Biochemist: This site mixes charged side chains with greasy patches and backbone groups, so a binder must make up for the water it strips from polar atoms while covering the nonpolar ones. We start from an antibody Fv, with each chain numbered sequentially.

The target, a Thermoactinomyces carboxypeptidase regulatory-like domain-containing protein: MMKWKCGFTILLFTLCFPLFFGCEKTPDAGPVSKVKVTGTVTDENHSPVSGALVVPKPKEDVSGPVPEIARYTDENGRFTWYVPAGSYEFVIEKEGYKPRRLPVQSKDAGKPVHLNVILEKE

The starting Fv: VH: EVQLQQSGPELVKPGASVKMSCKASGYTLYFVRRHWVKQKPGQGLEWIGFIQLSLGNSKYNEKFKGKATLTSDKSSSTAYMELSSLTSKDSAVYYCARENPPHGAPEYWGQGTTLTVSS VL: DVLMTQTPLSLPVSLGDQASISCRSSQSLLDDDGDYLLEWYLQKPGQSPKLLIYKVSNRASGVPDRFSGSGSGTDFTLKISRVEAEDLGVYYCFQNLNYPGTFGGGTKLEIK

A model of the two together, with the target as the first chain:
């Protein structure tokens, strides 16, 4: 789905006739519009924790939609999220472990973030 | 073996509210999401929303905002759905389903709760 | 909302036949990870839905290998290589990539 962002944009040279339109097309998905957040989830013995739920909880500075899908860590304890730029609290949970909450600031879509998460037993 | 036990059938009058339950036994996975699904007699399935018991996060199909309220009791591993201002259009079987990590699809389903709204 | 269109609405078969059920979505079901998030469920008469296939082609635990799924983009297919009596019921496709989650209208597999 493409979102439309409308506004006045004046190019820098002559002001008498704008060379542009007031609307910009914002493509959905892709490395330019979202930030890649990856991670590795392990236990206290550095063994992978599979099947942990990873939830990106956006802060108020996130302007784009955050996907409402469930993402669980794979057999190697790894996950990938693509989220709009902004600040998040990533919550990682697995039965038998204390929840882990990590702040993530994801200011630039071109700067991927990697999280090394250790879950402690309850 | 995961099992979801839903509360029994309800016969109610129009205008009333009803609260039905979905309790997990076996492995208690408080962190996974529980989905609610409506099926009118002889008809297909309609997604209502989910609740994640551990965080209290919920998401509703817009069609059910104001009709359904999802809550939970983490200590008993029970999800609840309250339906308000009942009409005959709310007569249906209501299922709950729990996701199964790591694939995340709703794999474990309760037996359903039959709601009949009758004047 | 993503419209999920199943065909046929009713599929009469003889036991031992191959069956093929189509599901078409109004939007791509491609996830940012490169997976298509399309599921298949079977609901036998008087029972709850049972997950058969997730992510297009992966069988859920305990699902016989005569069930297979395929597809990409917006077009998906469930095949049953040799229909058995226990396979009778209504099949639903489901997506939950683009909220709200939506089911197909169902395909009734029945003996004829």
């Amino acid at each position: 789905m493409m979102k439309w962002k409308c506004g006045f944009t004046i190019l820098l040279f002559t002001l008498c006739f704008p060379l542009f339109f007031g609307c910009e097309k914002t493509p959905d998905a892709g490395p330019v519009s979202k930030v890649k957040v990856t991670g590795t989830v392990t236990d206290e013995n550095h063994s992978p924790v599979s099947g942990a739920l990873v939830v990106p909880k956006p802060k108020e500075d996130v302007s784009g939609p955050v996907p409402e899908i469930a993402r669980y860590t794979d057999e190697n304890g790894r996950f990938t999220w693509y989220v709009p730029a902004g600040s998040y609290e990533f919550v990682i949970e697995k039965e038998g472990y204390k929840p882990r909450r990590l702040p993530v600031q994801s200011k630039d879509a071109g700067k991927p973030v990697h999280l090394n998460v250790i879950l402690e037993k309850e | 073996e995961v099992q979801l036990q839903q509360s029994g059938p309800e016969l109610v009058k129009p205008g009333a509210s009803v609260k039905m339950s979905c309790k997990a036994s076996g492995y208690t996975l408080y962190f996974v999401r529980r989905h609610w699904v409506k099926q009118k007699p002889g008809q297909g399935l309609e997604w209502i929303g989910f609740i994640q018991l551990s965080l209290g996060n919920s998401k509703y199909n817009e069609k059910f905002k104001g009709k359904a309220t999802l809550t939970s009791d983490k200590s008993s591993s029970t999800a609840y759905m309250e339906l308000s201002s009942l009409t005959s259009k709310d007569s249906a079987v209501y299922y709950c389903a729990r996701e199964n990590p790591p694939h995340g699809a709703p794999e474990y389903w309760g037996q359903g709760t039959t709601l009949t709204v009758s004047s | 909302d993503v419209l999920m269109t199943q065909t046929p609405l009713s599929l009469p078969v003889s036991l031992g036949d191959q069956a093929s059920i189509s599901c078409r979505s109004s939007q791509s079901l491609l996830d940012d990870d490169g997976d298509y998030l399309l599921e298949w469920y079977l609901q036998k008469p008087g029972q709850s839905p049972k997950l058969l296939i997730y992510k297009v082609s992966n069988r859920a635990s305990g699902v016989p290998d005569r069930f297979s799924g395929s597809g990409s983009g917006t077009d998906f297919t469930l095949k049953i290589s040799r229909v058995e009596a226990e396979d009778l019921g209504v099949y639903y496709c489901f997506q939950n990539l683009n909220y709200p989650g939506t089911f197909g209208g169902g395909t009734k597999l029945e003996i004829k």

Structural biologist: All the structures and effects here are model predictions, plausible but untested.

Biochemist: Are heavy-chain N100->R and G104->N likely to make the binder stickier?

Structural biologist: Yes, likely stickier. G104 only grazes target Y72, whereas N104 rests on target A70 and hydrogen-bonds to its backbone. Position 100 has no lasting contact either way, and heavy-chain Q52 loses its bond to target E93. The new amide plausibly helps, though the replacements are not separated. Both carry forward.

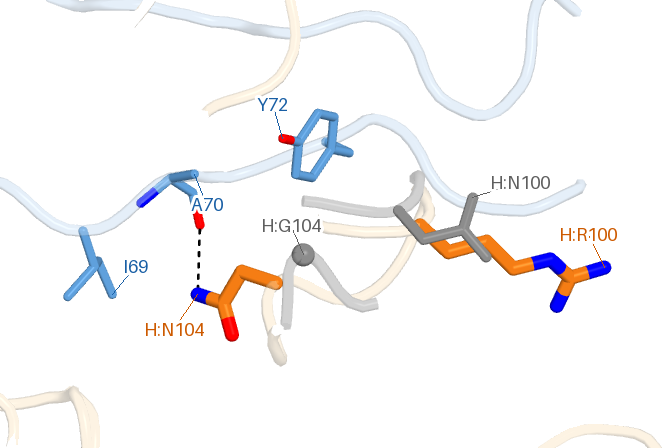
Heavy-chain G104->N and N100->R near target I69, A70 and Y72, with old side chains gray, new ones orange and target residues blue. These views use one predicted model apiece and draw its polar contacts as dashes; the discussion ignores those that don't recur across predictions.

Biochemist: Tell me if light-chain N96->L and N98->Y compromise binding.

Structural biologist: Yes, predicted binding is compromised. N96 brushes target I69, but neither new residue engages the target. Contacts elsewhere shift both ways, leaving the cause unclear.

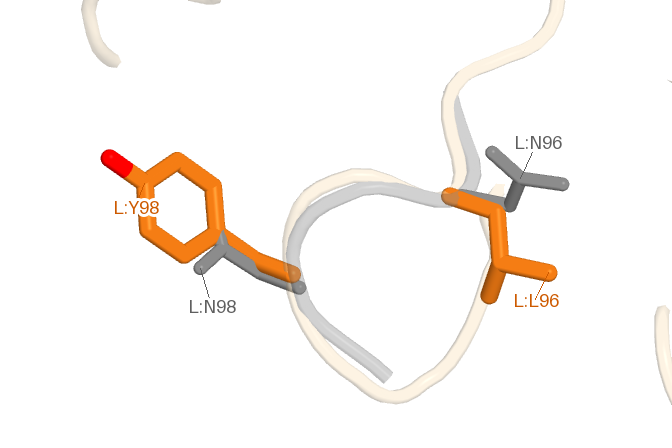
Light-chain N96->L and N98->Y, with no target residue near enough to draw.

Biochemist: Any binding benefit from heavy-chain S54->K with light-chain D33->Y?

Structural biologist: None; they are a large predicted liability. K54 turns a hydrogen bond with target E93 into a salt bridge. Y33 gives up a salt bridge with target R71 to lie across R71, T80, W81 and Y82. Those contacts look attractive, but the added bulk may fit poorly.

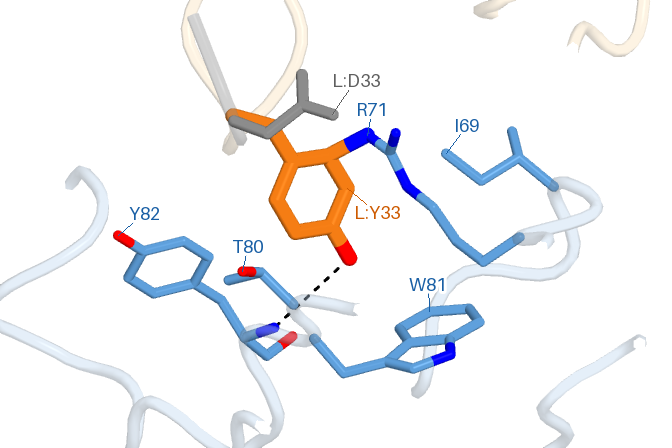
Light-chain D33->Y beside target R71, T80, W81 and Y82.

Biochemist: Is the variant with heavy-chain E99->T and light-chain Y99->G stronger than the running best?

Structural biologist: No, it is modelled as far weaker. Threonine loses the glutamate's hydrogen bond to target Y72, probably for lack of reach, and glycine removes the ring lying against target E68. Either loss could matter.

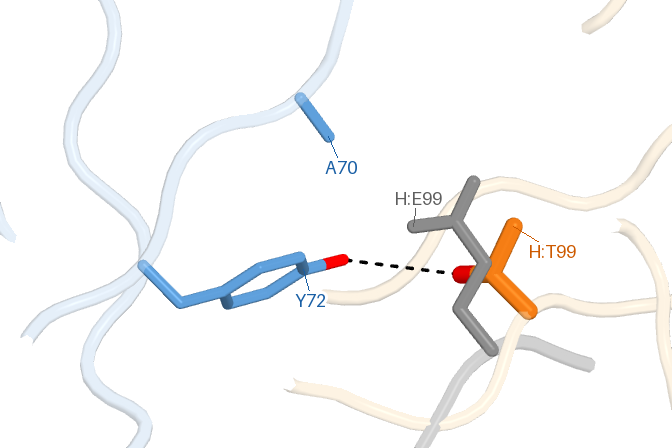
Heavy-chain E99->T near target A70 and Y72.

Biochemist: Does binding survive heavy-chain Q52->I and P102->M intact?

Structural biologist: No, it is predicted to weaken sharply. Q52 sits against target L53, and P102 skims target Y72 and T73. The variant has no reliable placement, so its contacts cannot be read. Losing proline may loosen CDR-H3.

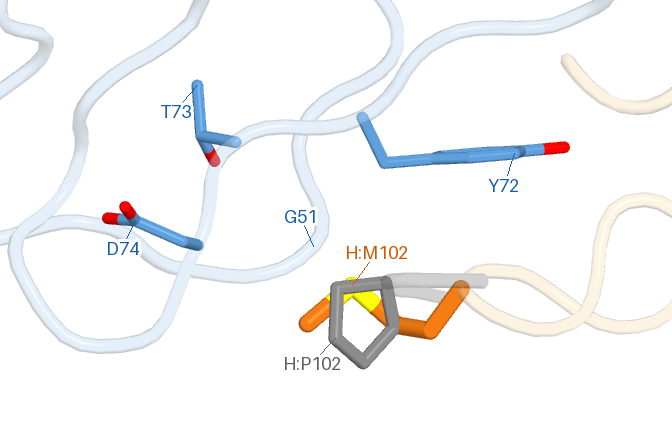
Heavy-chain P102->M near target G51, Y72, T73 and D74.

Biochemist: Evaluate the effect of heavy-chain Y30->L and P102->D on affinity.

Structural biologist: Predicted affinity falls steeply. Neither new residue holds a contact, and heavy-chain N104 loses its bond to target A70. Two rounds now hint that P102 shapes its loop, though neither isolates it.

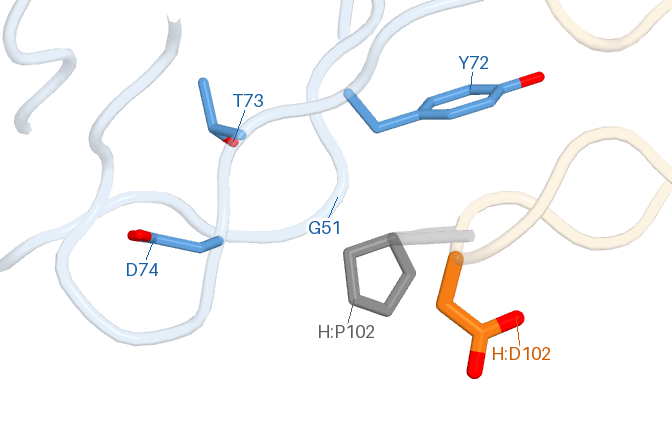
Heavy-chain P102->D near target G51, Y72, T73 and D74.

Biochemist: Are heavy-chain F31->L and N104->T likely to make it stickier?

Structural biologist: No, likely far less sticky. L31 still meets target E93, K94 and E95 but no longer reaches L53. T104 lies against target A70 and Y72 without the backbone hydrogen bond, which packing alone may not replace.

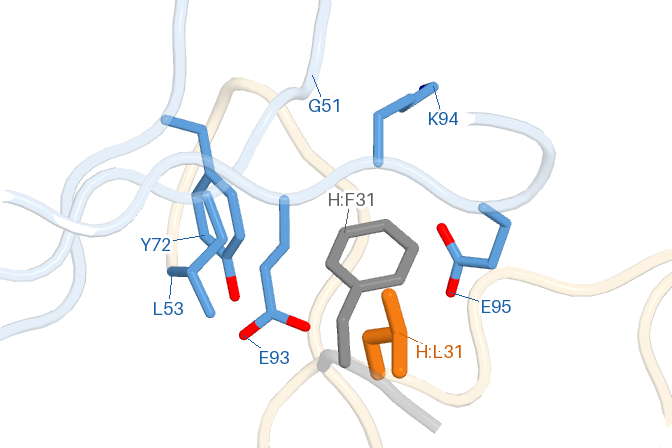
Heavy-chain F31->L among target L53, E93, K94 and E95.

Biochemist: Tell me if heavy-chain E99->Q and N104->D compromise binding.

Structural biologist: Yes, severely in the prediction, and the variant finds no dependable orientation. Both originals make hydrogen bonds, to target Y72 and A70 respectively. Glutamine is a poorer acceptor than glutamate, and aspartate cannot donate to a backbone carbonyl, so similar shape may not suffice.

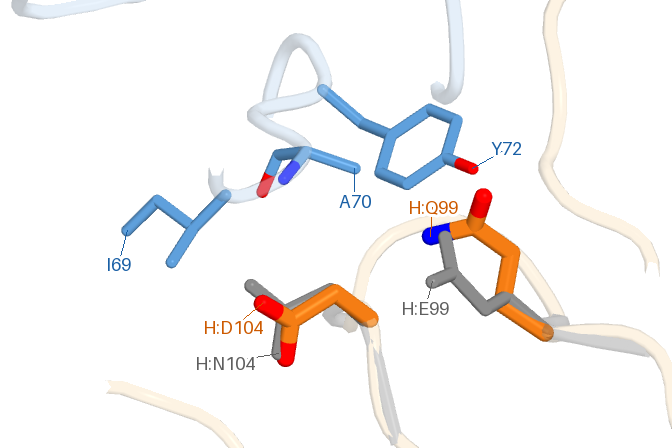
Heavy-chain N104->D and E99->Q, laid onto the earlier design's pose, near target I69, A70 and Y72.

Biochemist: Any binding benefit from heavy-chain Q52->Y and L55->I?

Structural biologist: None, a predicted liability. Position 52 still touches target L53, and position 55 still touches target V55. Those unchanged contacts don't explain the decline.

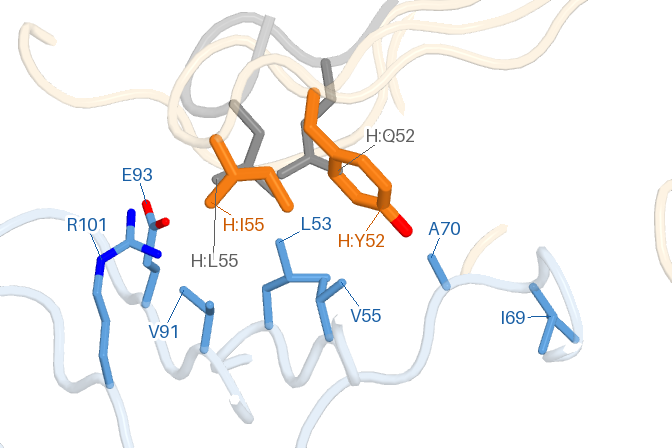
Heavy-chain L55->I and Q52->Y near target L53, V55, V91 and E93.

Biochemist: Is the variant with heavy-chain F31->N and light-chain D33->L stronger than the running best?

Structural biologist: Yes, it is predicted to be stronger. N31 trades the ring's broad packing for hydrogen bonds to the backbone of target G51 and E93, while staying against E93 and K94. L33 exchanges the salt bridge for packing on target R71, T80 and Y82. I infer that the first spot suits a small amide and the second a moderate hydrophobe, though they share the credit. Both carry forward.

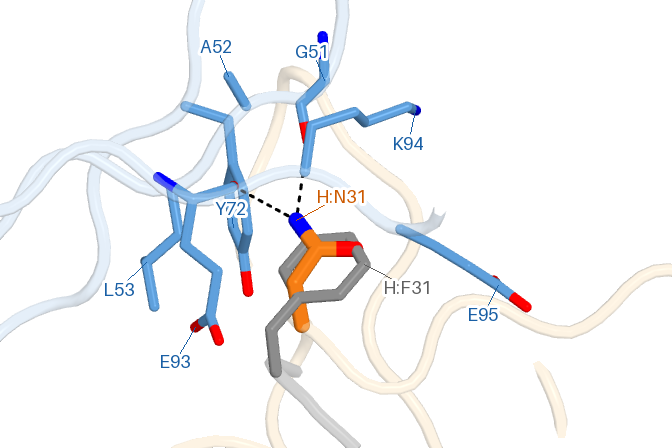
Heavy-chain F31->N among target G51, L53, E93, K94 and E95.

Biochemist: Does binding survive heavy-chain Y30->L and R33->K intact?

Structural biologist: No, modelled binding weakens. L30 stays against target E95, adding a backbone hydrogen bond, and K33 keeps arginine's contacts with target E68 and A70. The cost may be indirect, since heavy-chain N104 loses its bond to A70.

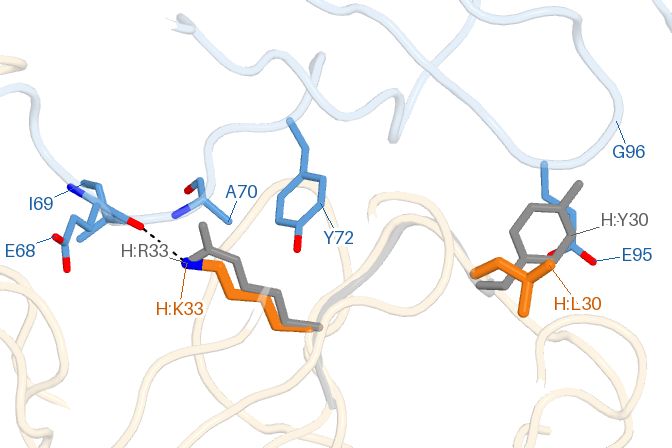
Heavy-chain R33->K and Y30->L near target E68, A70, E95 and G96.

Biochemist: Evaluate the effect of heavy-chain S54->G and N57->D on affinity.

Structural biologist: Predicted affinity increases. Where N57 has no settled partner, D57 forms a salt bridge with target K57. Glycine surrenders serine's hydrogen bond to target E93, but heavy-chain Y30 now meets E93 and heavy-chain L55 meets target V91. The charge pair may help, as may a resettled loop. Both carry forward.

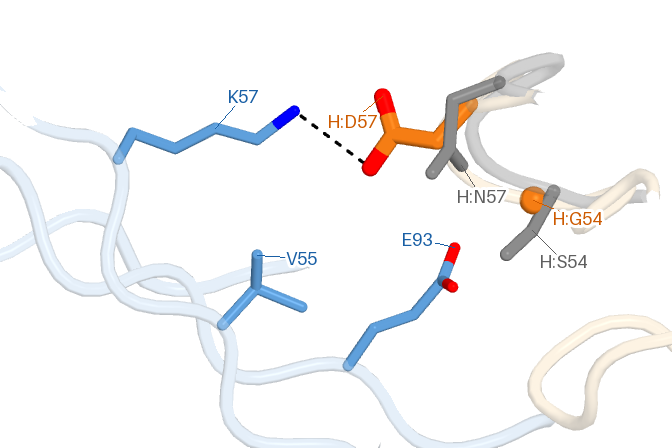
Heavy-chain S54->G and N57->D near target V55, K57 and E93.

Biochemist: Are heavy-chain L29->P and R33->F likely to make it stickier?

Structural biologist: No, likely unchanged. Position 29 only skirts target E95 either way. F33 drops arginine's bond to the target E68 backbone, but covers target L53, I69 and A70 and makes a backbone bond to Y72, perhaps an even trade. The running best stays.

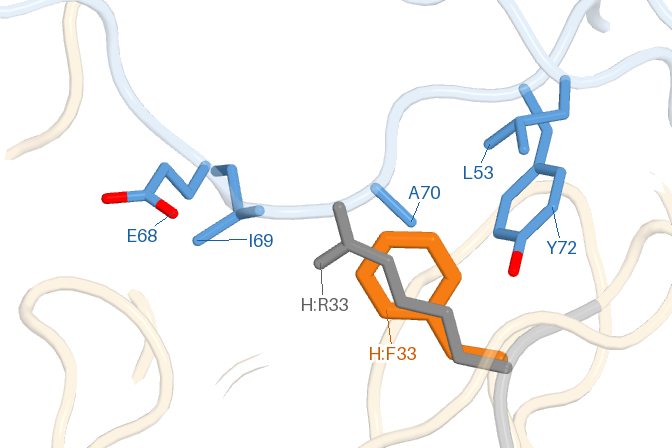
Heavy-chain R33->F near target L53, E68, I69, A70 and Y72.

Biochemist: Tell me if heavy-chain E99->K and light-chain L33->F compromise binding.

Structural biologist: Yes, heavily in the model, which cannot place this variant with confidence. Lysine reverses the charge that accepts a hydrogen bond from target Y72, and phenylalanine enlarges the residue against target R71, T80 and Y82. Either could contribute.

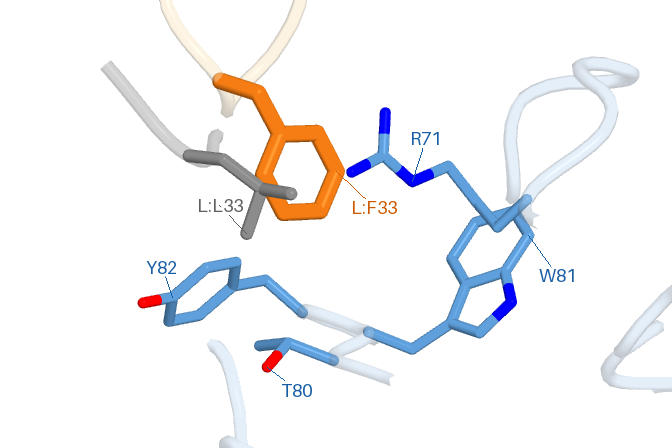
Light-chain L33->F beside target R71, T80, W81 and Y82.

Biochemist: Any binding benefit from light-chain L33->F with N96->L?

Structural biologist: None, they are a predicted liability. F33 covers the same residues as leucine, and position 96 moves from brushing target I69 to resting on E68. Heavy-chain E99 and V32 both lose their hold on target Y72, suggesting a shifted fit.

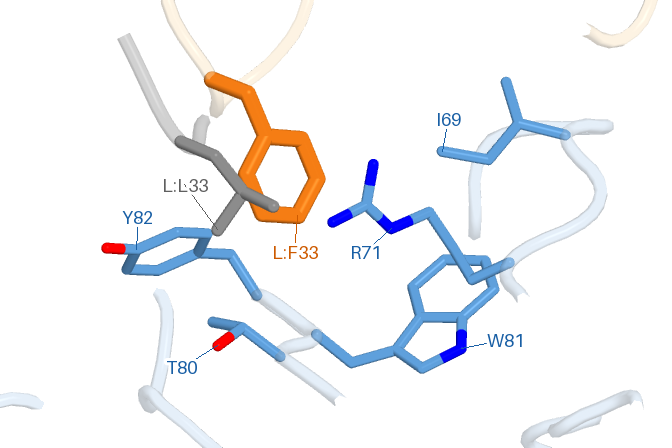
Light-chain L33->F near target I69, R71, T80 and Y82.

Biochemist: Is the light-chain L33->Y and L97->F variant stronger than the running best?

Structural biologist: No, it is expected to be weaker. Y33 keeps leucine's contacts and adds a hydrogen bond to the target T80 backbone, but F97 largely withdraws from target I69, where L97 packs. Bigger side chains apparently need not fit better.

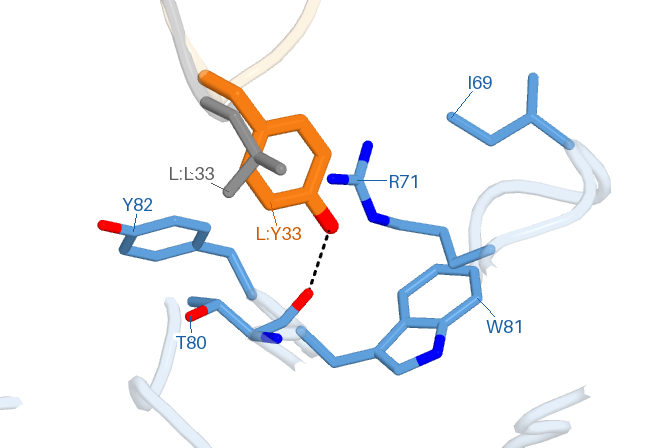
Light-chain L33->Y beside target R71, T80, W81 and Y82.

Biochemist: Which design is best overall?

Structural biologist: The one combining heavy-chain F31->N, S54->G, N57->D, N100->R and G104->N with light-chain D33->L. It is predicted to bind far better than the start, with a confidently modelled interface.

Its sequence: VH: EVQLQQSGPELVKPGASVKMSCKASGYTLYNVRRHWVKQKPGQGLEWIGFIQLGLGDSKYNEKFKGKATLTSDKSSSTAYMELSSLTSKDSAVYYCARERPPHNAPEYWGQGTTLTVSS VL: DVLMTQTPLSLPVSLGDQASISCRSSQSLLDDLGDYLLEWYLQKPGQSPKLLIYKVSNRASGVPDRFSGSGSGTDFTLKISRVEAEDLGVYYCFQNLNYPGTFGGGTKLEIK

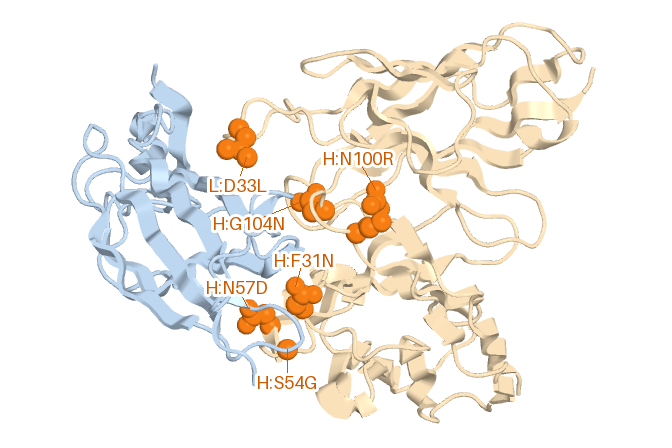
The final complex, target pale blue and binder pale orange, with side chains that differ from the start as orange spheres.

Biochemist: So what does this target want?

Structural biologist: The predictions favor small amides that reach its backbone: heavy-chain N31 for target G51 and E93, and heavy-chain N104 for target A70. They favor glutamate at heavy-chain 99 for target Y72, and complementary charges, with heavy-chain D57 and K59 facing target K57 and E68, and light-chain D31 and D32 facing target R71 and K34. Leucines supply packing: heavy-chain L55 on target V91, light-chain L33 on target R71, T80 and Y82, and light-chain L97 on target I69. Heavy-chain 33 appears to accept arginine or phenylalanine.

They disfavor aromatic rings at light-chain 33 and replacing heavy-chain Y30, Q52, E99, P102 or N104, although every replacement came paired, so individual blame remains an inference.